# Fitting a nanobody to a multidrug transporter

The surface this nanobody covers is mostly helical, with nonpolar side chains lying beside a run of acidic ones near the end of the chain. It belongs to a multidrug transporter from Lactobacillaceae, and the sequence may be just one domain of that protein.

Target: MNNISKSDWQLFNKLLPEWQERYMNRLNQEYKRILDGDGSAANKFWKLEKRIKADRKSPGVIVEASRRSMFQILLQLISEKVITDEDLNGFSEELRDMINDVVK

Starting nanobody: QWQLVESGGGLVQAGGSLRLSCTASGFILSRFLSGWYRQTAGNEREWVAFIFKSGKTIYADSVKGRFTISRDNAKNTVYLQMNSLKPEDTAVYYCAATGNVNGVIVQYWGQGTPVTVSS

Predicted starting complex, target first:
């Protein structure tokens, strides 16, 4: 796994910022809907504050990653729909097989 | 209330063998991706061997050919047979199980069992 993990780790470090940017763009569209919706200004403000506070807990927004935590982070990104199977193209067959064994 | 309990660690001379066991309670181990990590002093944990739900096995290159992972579903236990041990295999060995429970990814860890390989 060290050799496969090294190649997978390099690809992960390249892609993670791109995945996070894509995800936060999606979150920003949802935040716009909160602000554009019905309700008082105060209700919208506090609804948005609560939503952002919750979203900060997602690895799709911020995470400290390491070579050992990469597998768990990938699983969390899939479970939160930050990434899809197609985003895993280019990763090793072993890693993809382990992910599929957990999620499917 | 889940639990993973590891056993079988200890002190062994280089070239020797140990068998680690990890017994699950509170969940069915064969419904999880399960296996072993290890951690040397001052380093992060690294994976060692895993057994899939299907029974397929994978190994880190550093242990391939020397270690064998297996699972006994009736005993809800996963084993790591470690042969031809080397001083660099010295680590705390952790059992782990990762699964999807009602759409939520969960990972369970054992307490760790120390293995020391002396030259």
């Amino acid at each position: 796994m060290n050799n496969i993990s090294k190649s997978d780790w390099q690809l992960f470090n390249k892609l993670l910022p791109e995945w996070q940017e894509r995800y936060m763009n999606r979150l920003n569209q949802e935040y716009k809907r909160i602000l554009d919706g019905d309700g008082s200004a105060a209700n919208k403000f506090w609804k948005l504050e609560k939503r952002i506070k919750a979203d900060r807990k997602s690895p799709g927004v911020i995470v400290e990653a390491s070579r050992r935590s990469m597998f768990q982070i990938l699983l969390q990104l899939i479970s939160e729909k930050v990434i899809t199977d197609e985003d895993l193209n280019g990763f090793s067959e072993e890693l993809r097989d382990m992910i599929n064994d957990v999620v499917k | 209330q889940w639990q993973l309990v590891e056993s079988g660690g200890g002190l062994v001379q280089a070239g020797g063998s140990l068998r680690l066991s990890c017994t699950a309670s509170g969940f069915i181990l064969s419904r999880f991706l399960s296996g072993w990590y290890r951690q040397t002093a001052g380093n992060e944990r690294e994976w060692v061997a895993f057994i899939f739900k299907s029974g397929k096995t994978i190994y880190a290159d550093s242990v391939k050919g020397r270690f064998t992972i297996s699972r006994d579903n009736a005993k809800n236990t996963v084993y790591l047979q470690m042969n031809s041990l080397k001083p660099e295999d010295t680590a705390v060995y952790y059992c782990a199980a990762t699964g999807n429970v009602n759409g939520v990814i969960v990972q369970y860890w054992g307490q760790g069992t120390p293995v020391t390989v002396s030259s």

Every structure and every effect on binding here comes from a computer model's judgment of the interface, with nothing measured. Residues are numbered sequentially along each chain, without an antibody numbering scheme. Each design is made from the running best and compared with it, beginning with the starting nanobody.

## CDR2 and the acidic helix

Problem: Binder K56, in CDR2, forms a salt bridge with target D97. Does K56H leave the target bound more firmly in the model?

Solution: No, predicted binding is about as firm, and the running best stays. H56 makes no steady target contact, which suggests that the salt bridge contributes little.

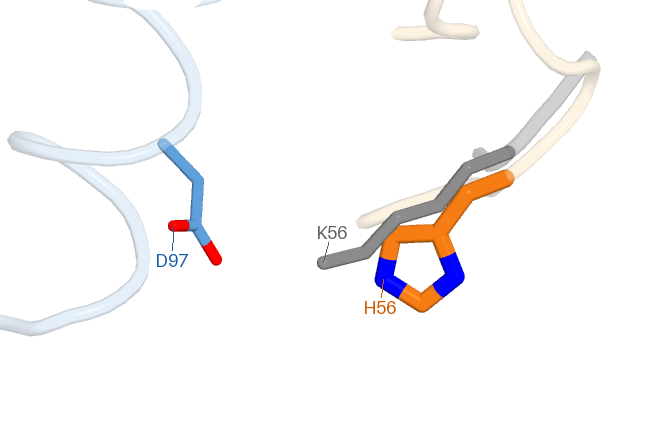
K56H is shown beside target D97, with the old side chain gray, the new one orange and the target blue. The close-ups each come from a single predicted structure, whose polar contacts are dashed; the text goes by what most predictions agree on, which may be fewer bonds.

Problem: Binder K53, in CDR2, hydrogen-bonds to target D101 and K104. Binder K56 pairs with target D97, and T98 in CDR3 rests against target V102. Is the combination of K53H, K56G and T98N enhancing, neutral or detrimental for predicted affinity?

Solution: Detrimental, so it is dropped. The model cannot place this binder with confidence. Disturbing the K53 hydrogen bonds may matter, but the three changes cannot be separated.

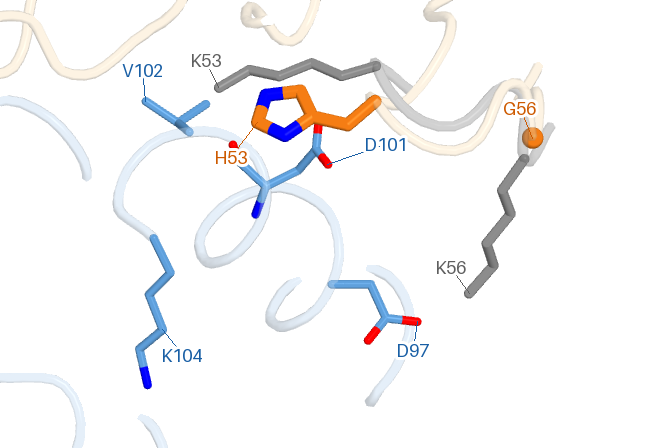
K53H and K56G are shown with target D97, D101, V102 and K104.

Problem: Binder F52, in CDR2, lies against target D97, M98 and D101. True or false: F52N changes predicted binding very little.

Solution: False; predicted binding deteriorates, and the change is not kept. No reliable arrangement of the complex emerges. A small polar amide probably cannot replace the nonpolar surface of the ring.

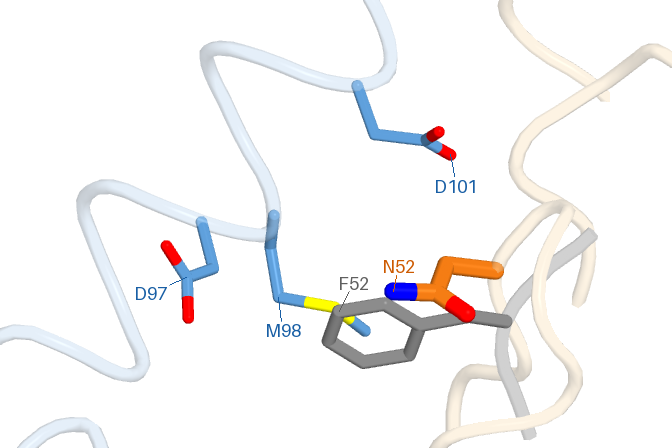
F52N is shown with target D97, M98 and D101.

## CDR3 and the nonpolar patch

Problem: In CDR3, T98 contacts target V102, G99 only grazes it, and I105 meets target L75 and S79. Could T98M, G99F and I105T together boost affinity?

Solution: No, they are predicted to reduce binding sharply and are discarded. With the binder's placement uncertain, contacts cannot show which change is responsible.

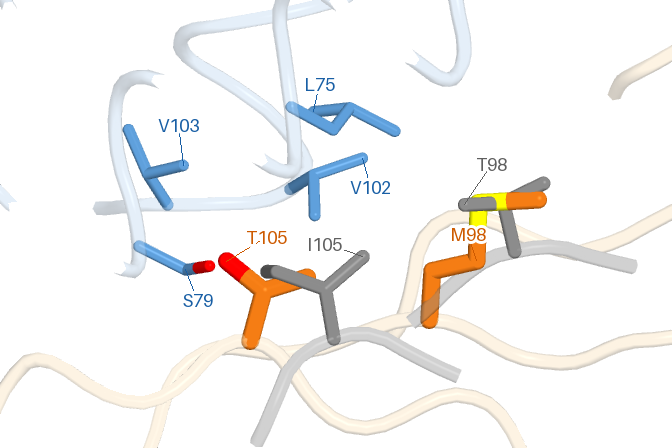
I105T and T98M are shown with target L75, S79, V102 and V103.

Problem: Binder G99 just brushes target V102. Does G99F alone give a firmer modelled hold than the running best?

Solution: No, the predicted hold is far weaker, so glycine stays. Again the model finds no convincing placement. This change could by itself account for the previous loss, perhaps because the ring has no room or the loop needs glycine's flexibility.

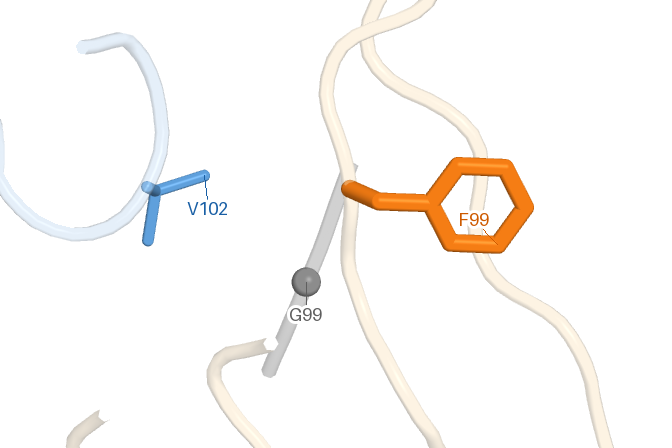
G99F is shown beside target V102.

Problem: Binder F52 contacts target D97, M98 and D101. In CDR3, T98 meets target V102, while N100 skims target V102 and V103. How would you classify the joint effect of F52L, T98F and N100R on predicted affinity?

Solution: Enhancing, and this design becomes the running best. L52 keeps contact with target D97 and D101, F98 spans target F71, Q72, L75 and V102, and R100 hydrogen-bonds to the backbone of target V103. Framework R45 also no longer sits close to the like charge of target R68. Fuller coverage of the nonpolar patch plausibly helps, though this design isolates none of the changes.

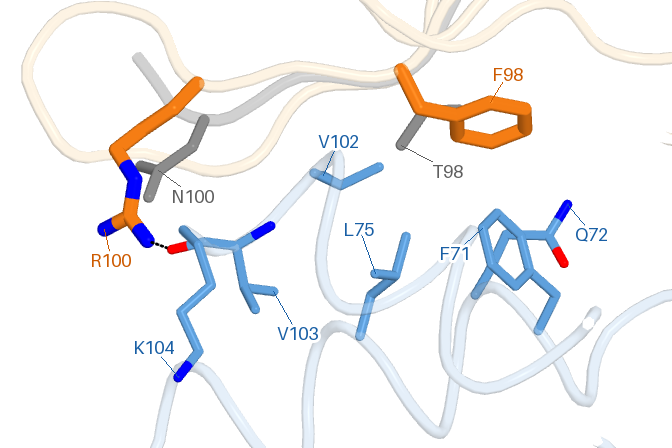
T98F and N100R are shown with target F71, Q72, L75, V102, V103 and K104.

## Where CDR2 and CDR3 meet the helices

Problem: Binder I58, in CDR2, now touches target E94 and M98. True or false: I58Y makes little difference to predicted binding.

Solution: False; predicted binding improves greatly, and Y58 joins the running best. It keeps both contacts and also presses against target D97, forming a hydrogen bond with it. Binder W47 gains contact with target M98, and binder F50 with target F71. Tyrosine likely suits this mixed surface by offering both a broad ring and a hydroxyl.

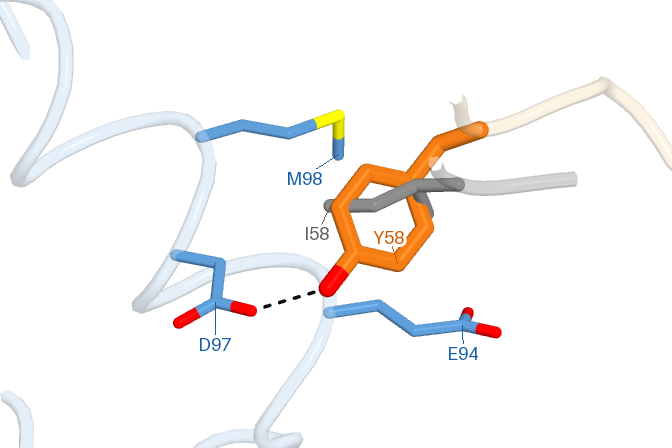
I58Y is shown with target E94, D97 and M98.

Problem: In the running best, binder F98 sits against target F71, L75 and V102. Could F98Y strengthen binding?

Solution: No, the model predicts a large reduction, and F98 is retained. Y98 touches the same three residues, although framework E46 loses its salt bridge with target R68. The ring's contacts do not explain the loss, but burying a hydroxyl among nonpolar groups may be costly.

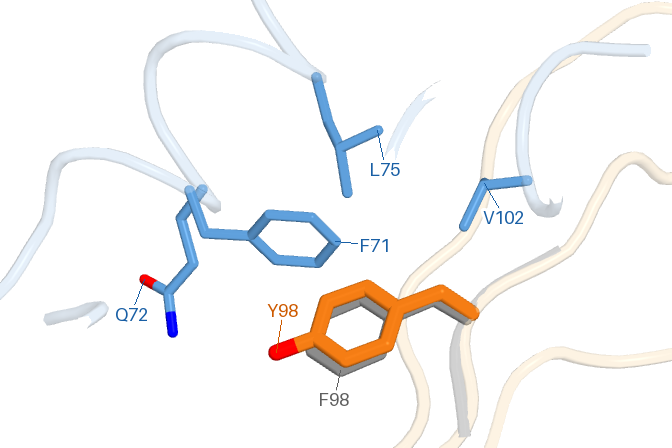
F98Y is shown with target F71, Q72, L75 and V102.

Problem: Binder F50, in CDR2, contacts target F71 and M98. Would you expect F50Q to hold the target more firmly?

Solution: No, the modelled hold is much less firm, and F50 stays. Q50 reaches target M98 but loses F71, and binder Y58 slips off target M98 as L33, in CDR1, meets it. A flexible polar side chain seems a poor substitute for contact between two aromatic rings.

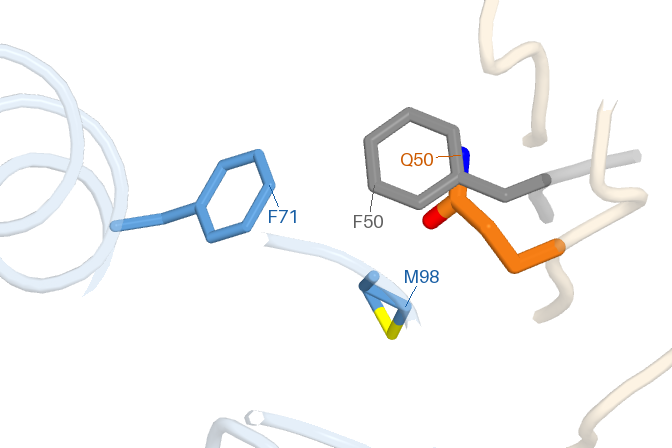
F50Q is shown with target F71 and M98.

Problem: Binder F98 covers target F71, L75 and V102. Classify the predicted effect of F98I: enhancing, neutral or detrimental?

Solution: Detrimental, so the running best stands. Of those three target residues, I98 reaches only V102. Being nonpolar is apparently insufficient here without the reach of the phenyl ring.

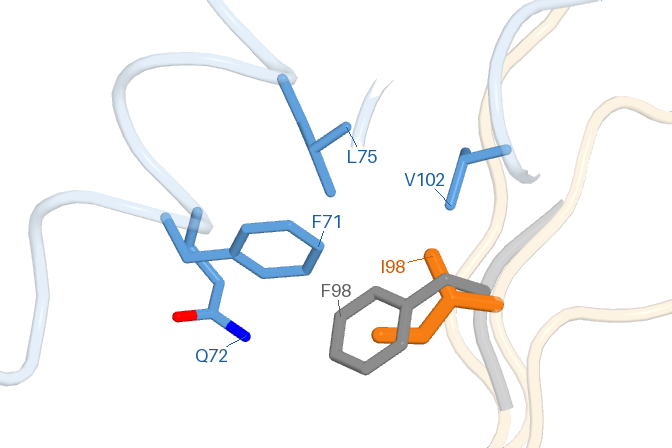
F98I is shown with target F71, Q72, L75 and V102.

## Around the target's aspartates

Problem: Binder L52 touches target D101, and binder K56 pairs with target D97. Binder Y58 lies along target E94, D97 and M98, hydrogen-bonding to D97. True or false: L52F, K56R and Y58I together barely alter predicted binding.

Solution: False; predicted binding weakens, and the design is set aside. R56 preserves the salt bridge and F52 touches target D97, M98 and D101, but I58 keeps only target M98. Losing the tyrosine's interactions is a plausible cost, though the other changes may contribute.

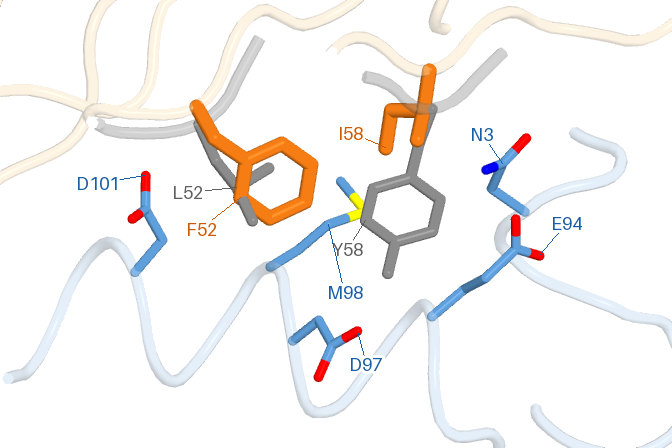
Y58I and L52F are shown with target N3, E94, D97, M98 and D101.

Problem: Binder L52 meets target D101, binder K56 pairs with target D97, and binder I105 contacts target S79 and V103. Could L52N, K56R and I105L raise affinity?

Solution: No, computed binding falls steeply, and none is kept. N52 still touches target D101, R56 forms salt bridges with target E93 and D97, and L105 adds target V102. However, binder F50 loses target F71, and binder L33 trades target D101 for M98. The added contacts may fail to offset disturbed packing, but no single change can be blamed.

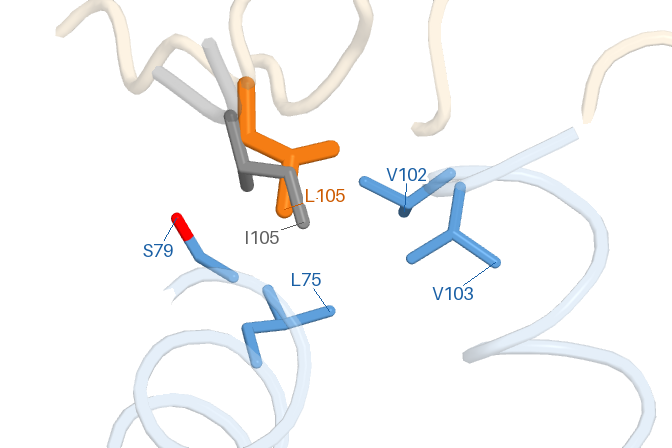
I105L is shown with target L75, S79, V102 and V103.

Problem: Binder L52 contacts only target D101. Does L52F on its own leave the target more firmly bound?

Solution: No, it is predicted to bind far less firmly, so leucine remains. F52 adds target D97 and M98, while framework W47 loses its contact with that methionine. The larger ring may crowd its neighbors, so that touching more of the target gives a poorer overall fit.

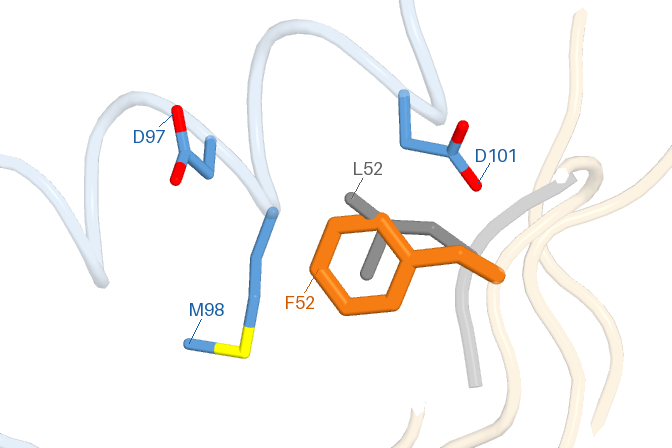
L52F is shown with target D97, M98 and D101.

## The center of the interface

Problem: Binder F50 lies against target F71 and M98. Is F50I enhancing, neutral or detrimental for modelled affinity?

Solution: Strongly detrimental, and it is dropped. I50 keeps target M98, but both it and binder L33 lack contact with target F71. Framework E44 and E46 also lose contacts with target R68. As with glutamine, the missing aromatic ring is the likely cause.

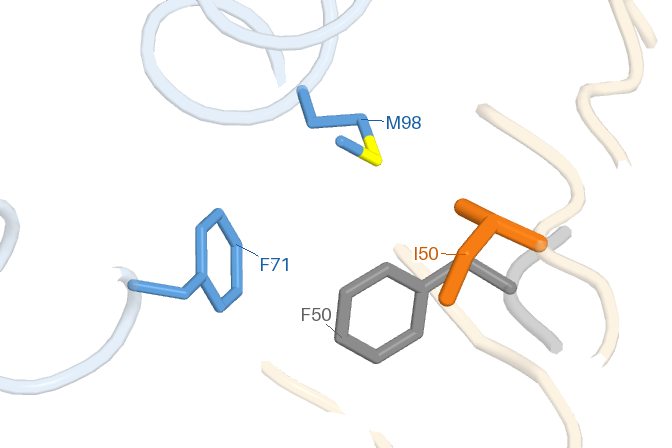
F50I is shown with target F71 and M98.

Problem: Binder L33 touches target F71, D101 and V102, binder F50 touches target F71 and M98, and binder I105 touches target S79 and V103. True or false: L33Y, F50D and I105V leave predicted binding nearly unchanged.

Solution: False; predicted binding deteriorates greatly, and the running best stands. Y33 contacts target F71, M98 and V102, and the V105 backbone hydrogen-bonds to target S79, but D50 only grazes target N3 and M98. Replacing that ring with a charge is probably costly, although this design does not isolate it.

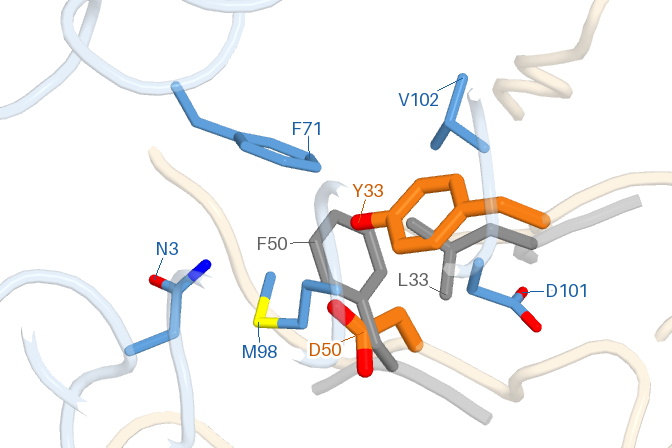
L33Y and F50D are shown with target N3, F71, M98, D101 and V102.

## The polar rim

Problem: Binder R100 hydrogen-bonds to the backbone of target V103. Could R100K boost affinity?

Solution: No, binding is expected to stay about level, and arginine is kept. K100 bonds to the same backbone, suggesting that either long, positively charged donor serves.

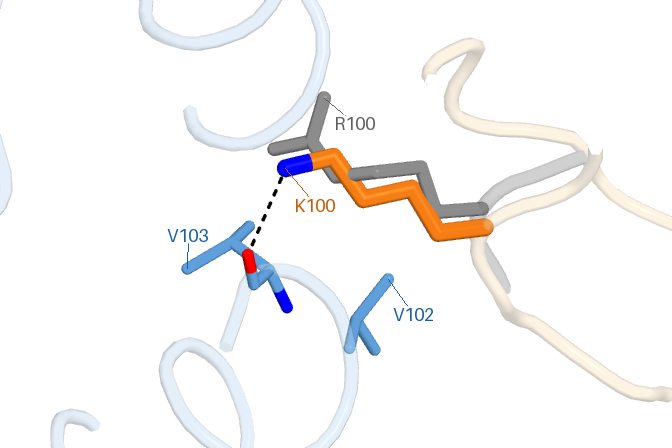
R100K is shown with target V102 and V103.

Problem: Binder L52 rests against target D101. Does L52R give a firmer predicted hold than the running best?

Solution: No, the predicted hold is weaker, and L52 stays. R52 forms salt bridges with target D97 and D101, but binder K56 loses its bridge to D97, binder Y58 stops packing against it, and binder W47 loses target M98. Arginine appears to displace existing interactions in making its own.

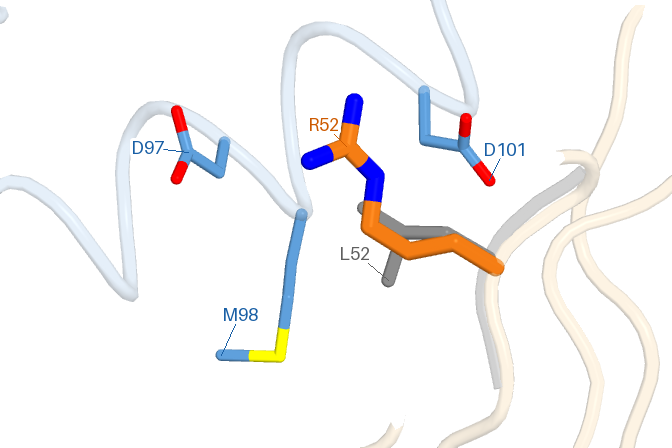
L52R is shown with target D97, M98 and D101.

## The whole interface

The best design overall carries F52L, I58Y, T98F and N100R. It is predicted to bind far better than the starting nanobody, and its interface is modelled with confidence.

Final nanobody: QWQLVESGGGLVQAGGSLRLSCTASGFILSRFLSGWYRQTAGNEREWVAFILKSGKTYYADSVKGRFTISRDNAKNTVYLQMNSLKPEDTAVYYCAAFGRVNGVIVQYWGQGTPVTVSS

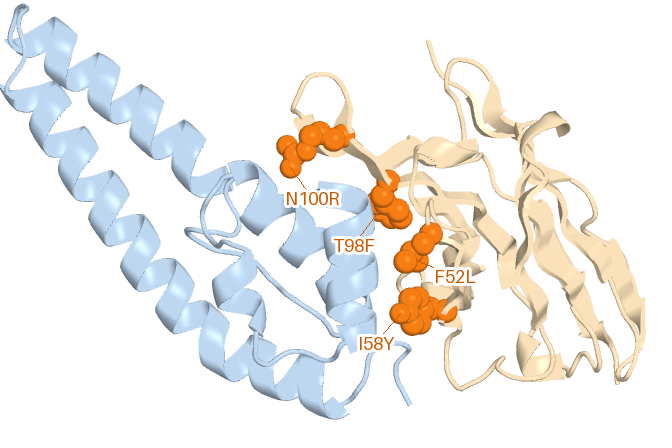
The whole final complex is shown with the target pale blue, the binder pale orange and the side chains that differ from the start as orange spheres.

The predictions favor phenylalanine at binder positions 50 and 98, where the two rings share target F71 and between them cover target L75, M98 and V102. Along the acidic helix, they favor tyrosine at binder position 58, which packs and hydrogen-bonds to target D97, and a medium-sized nonpolar leucine at 52.

Around this core, binder L33 and I105 add packing, binder K53 hydrogen-bonds to target D101 and K104, and framework E44 and E46 engage target R68, though none is tested alone. The rim allows some choice, with lysine or histidine at binder position 56 and arginine or lysine at 100.

The predictions argue against replacing binder G99 with a bulky ring, removing the ring at 50 or 98, adding a hydroxyl at 98, or placing phenylalanine, asparagine or arginine at 52. On this surface, they favor preserving the existing packing over adding salt bridges that disturb it.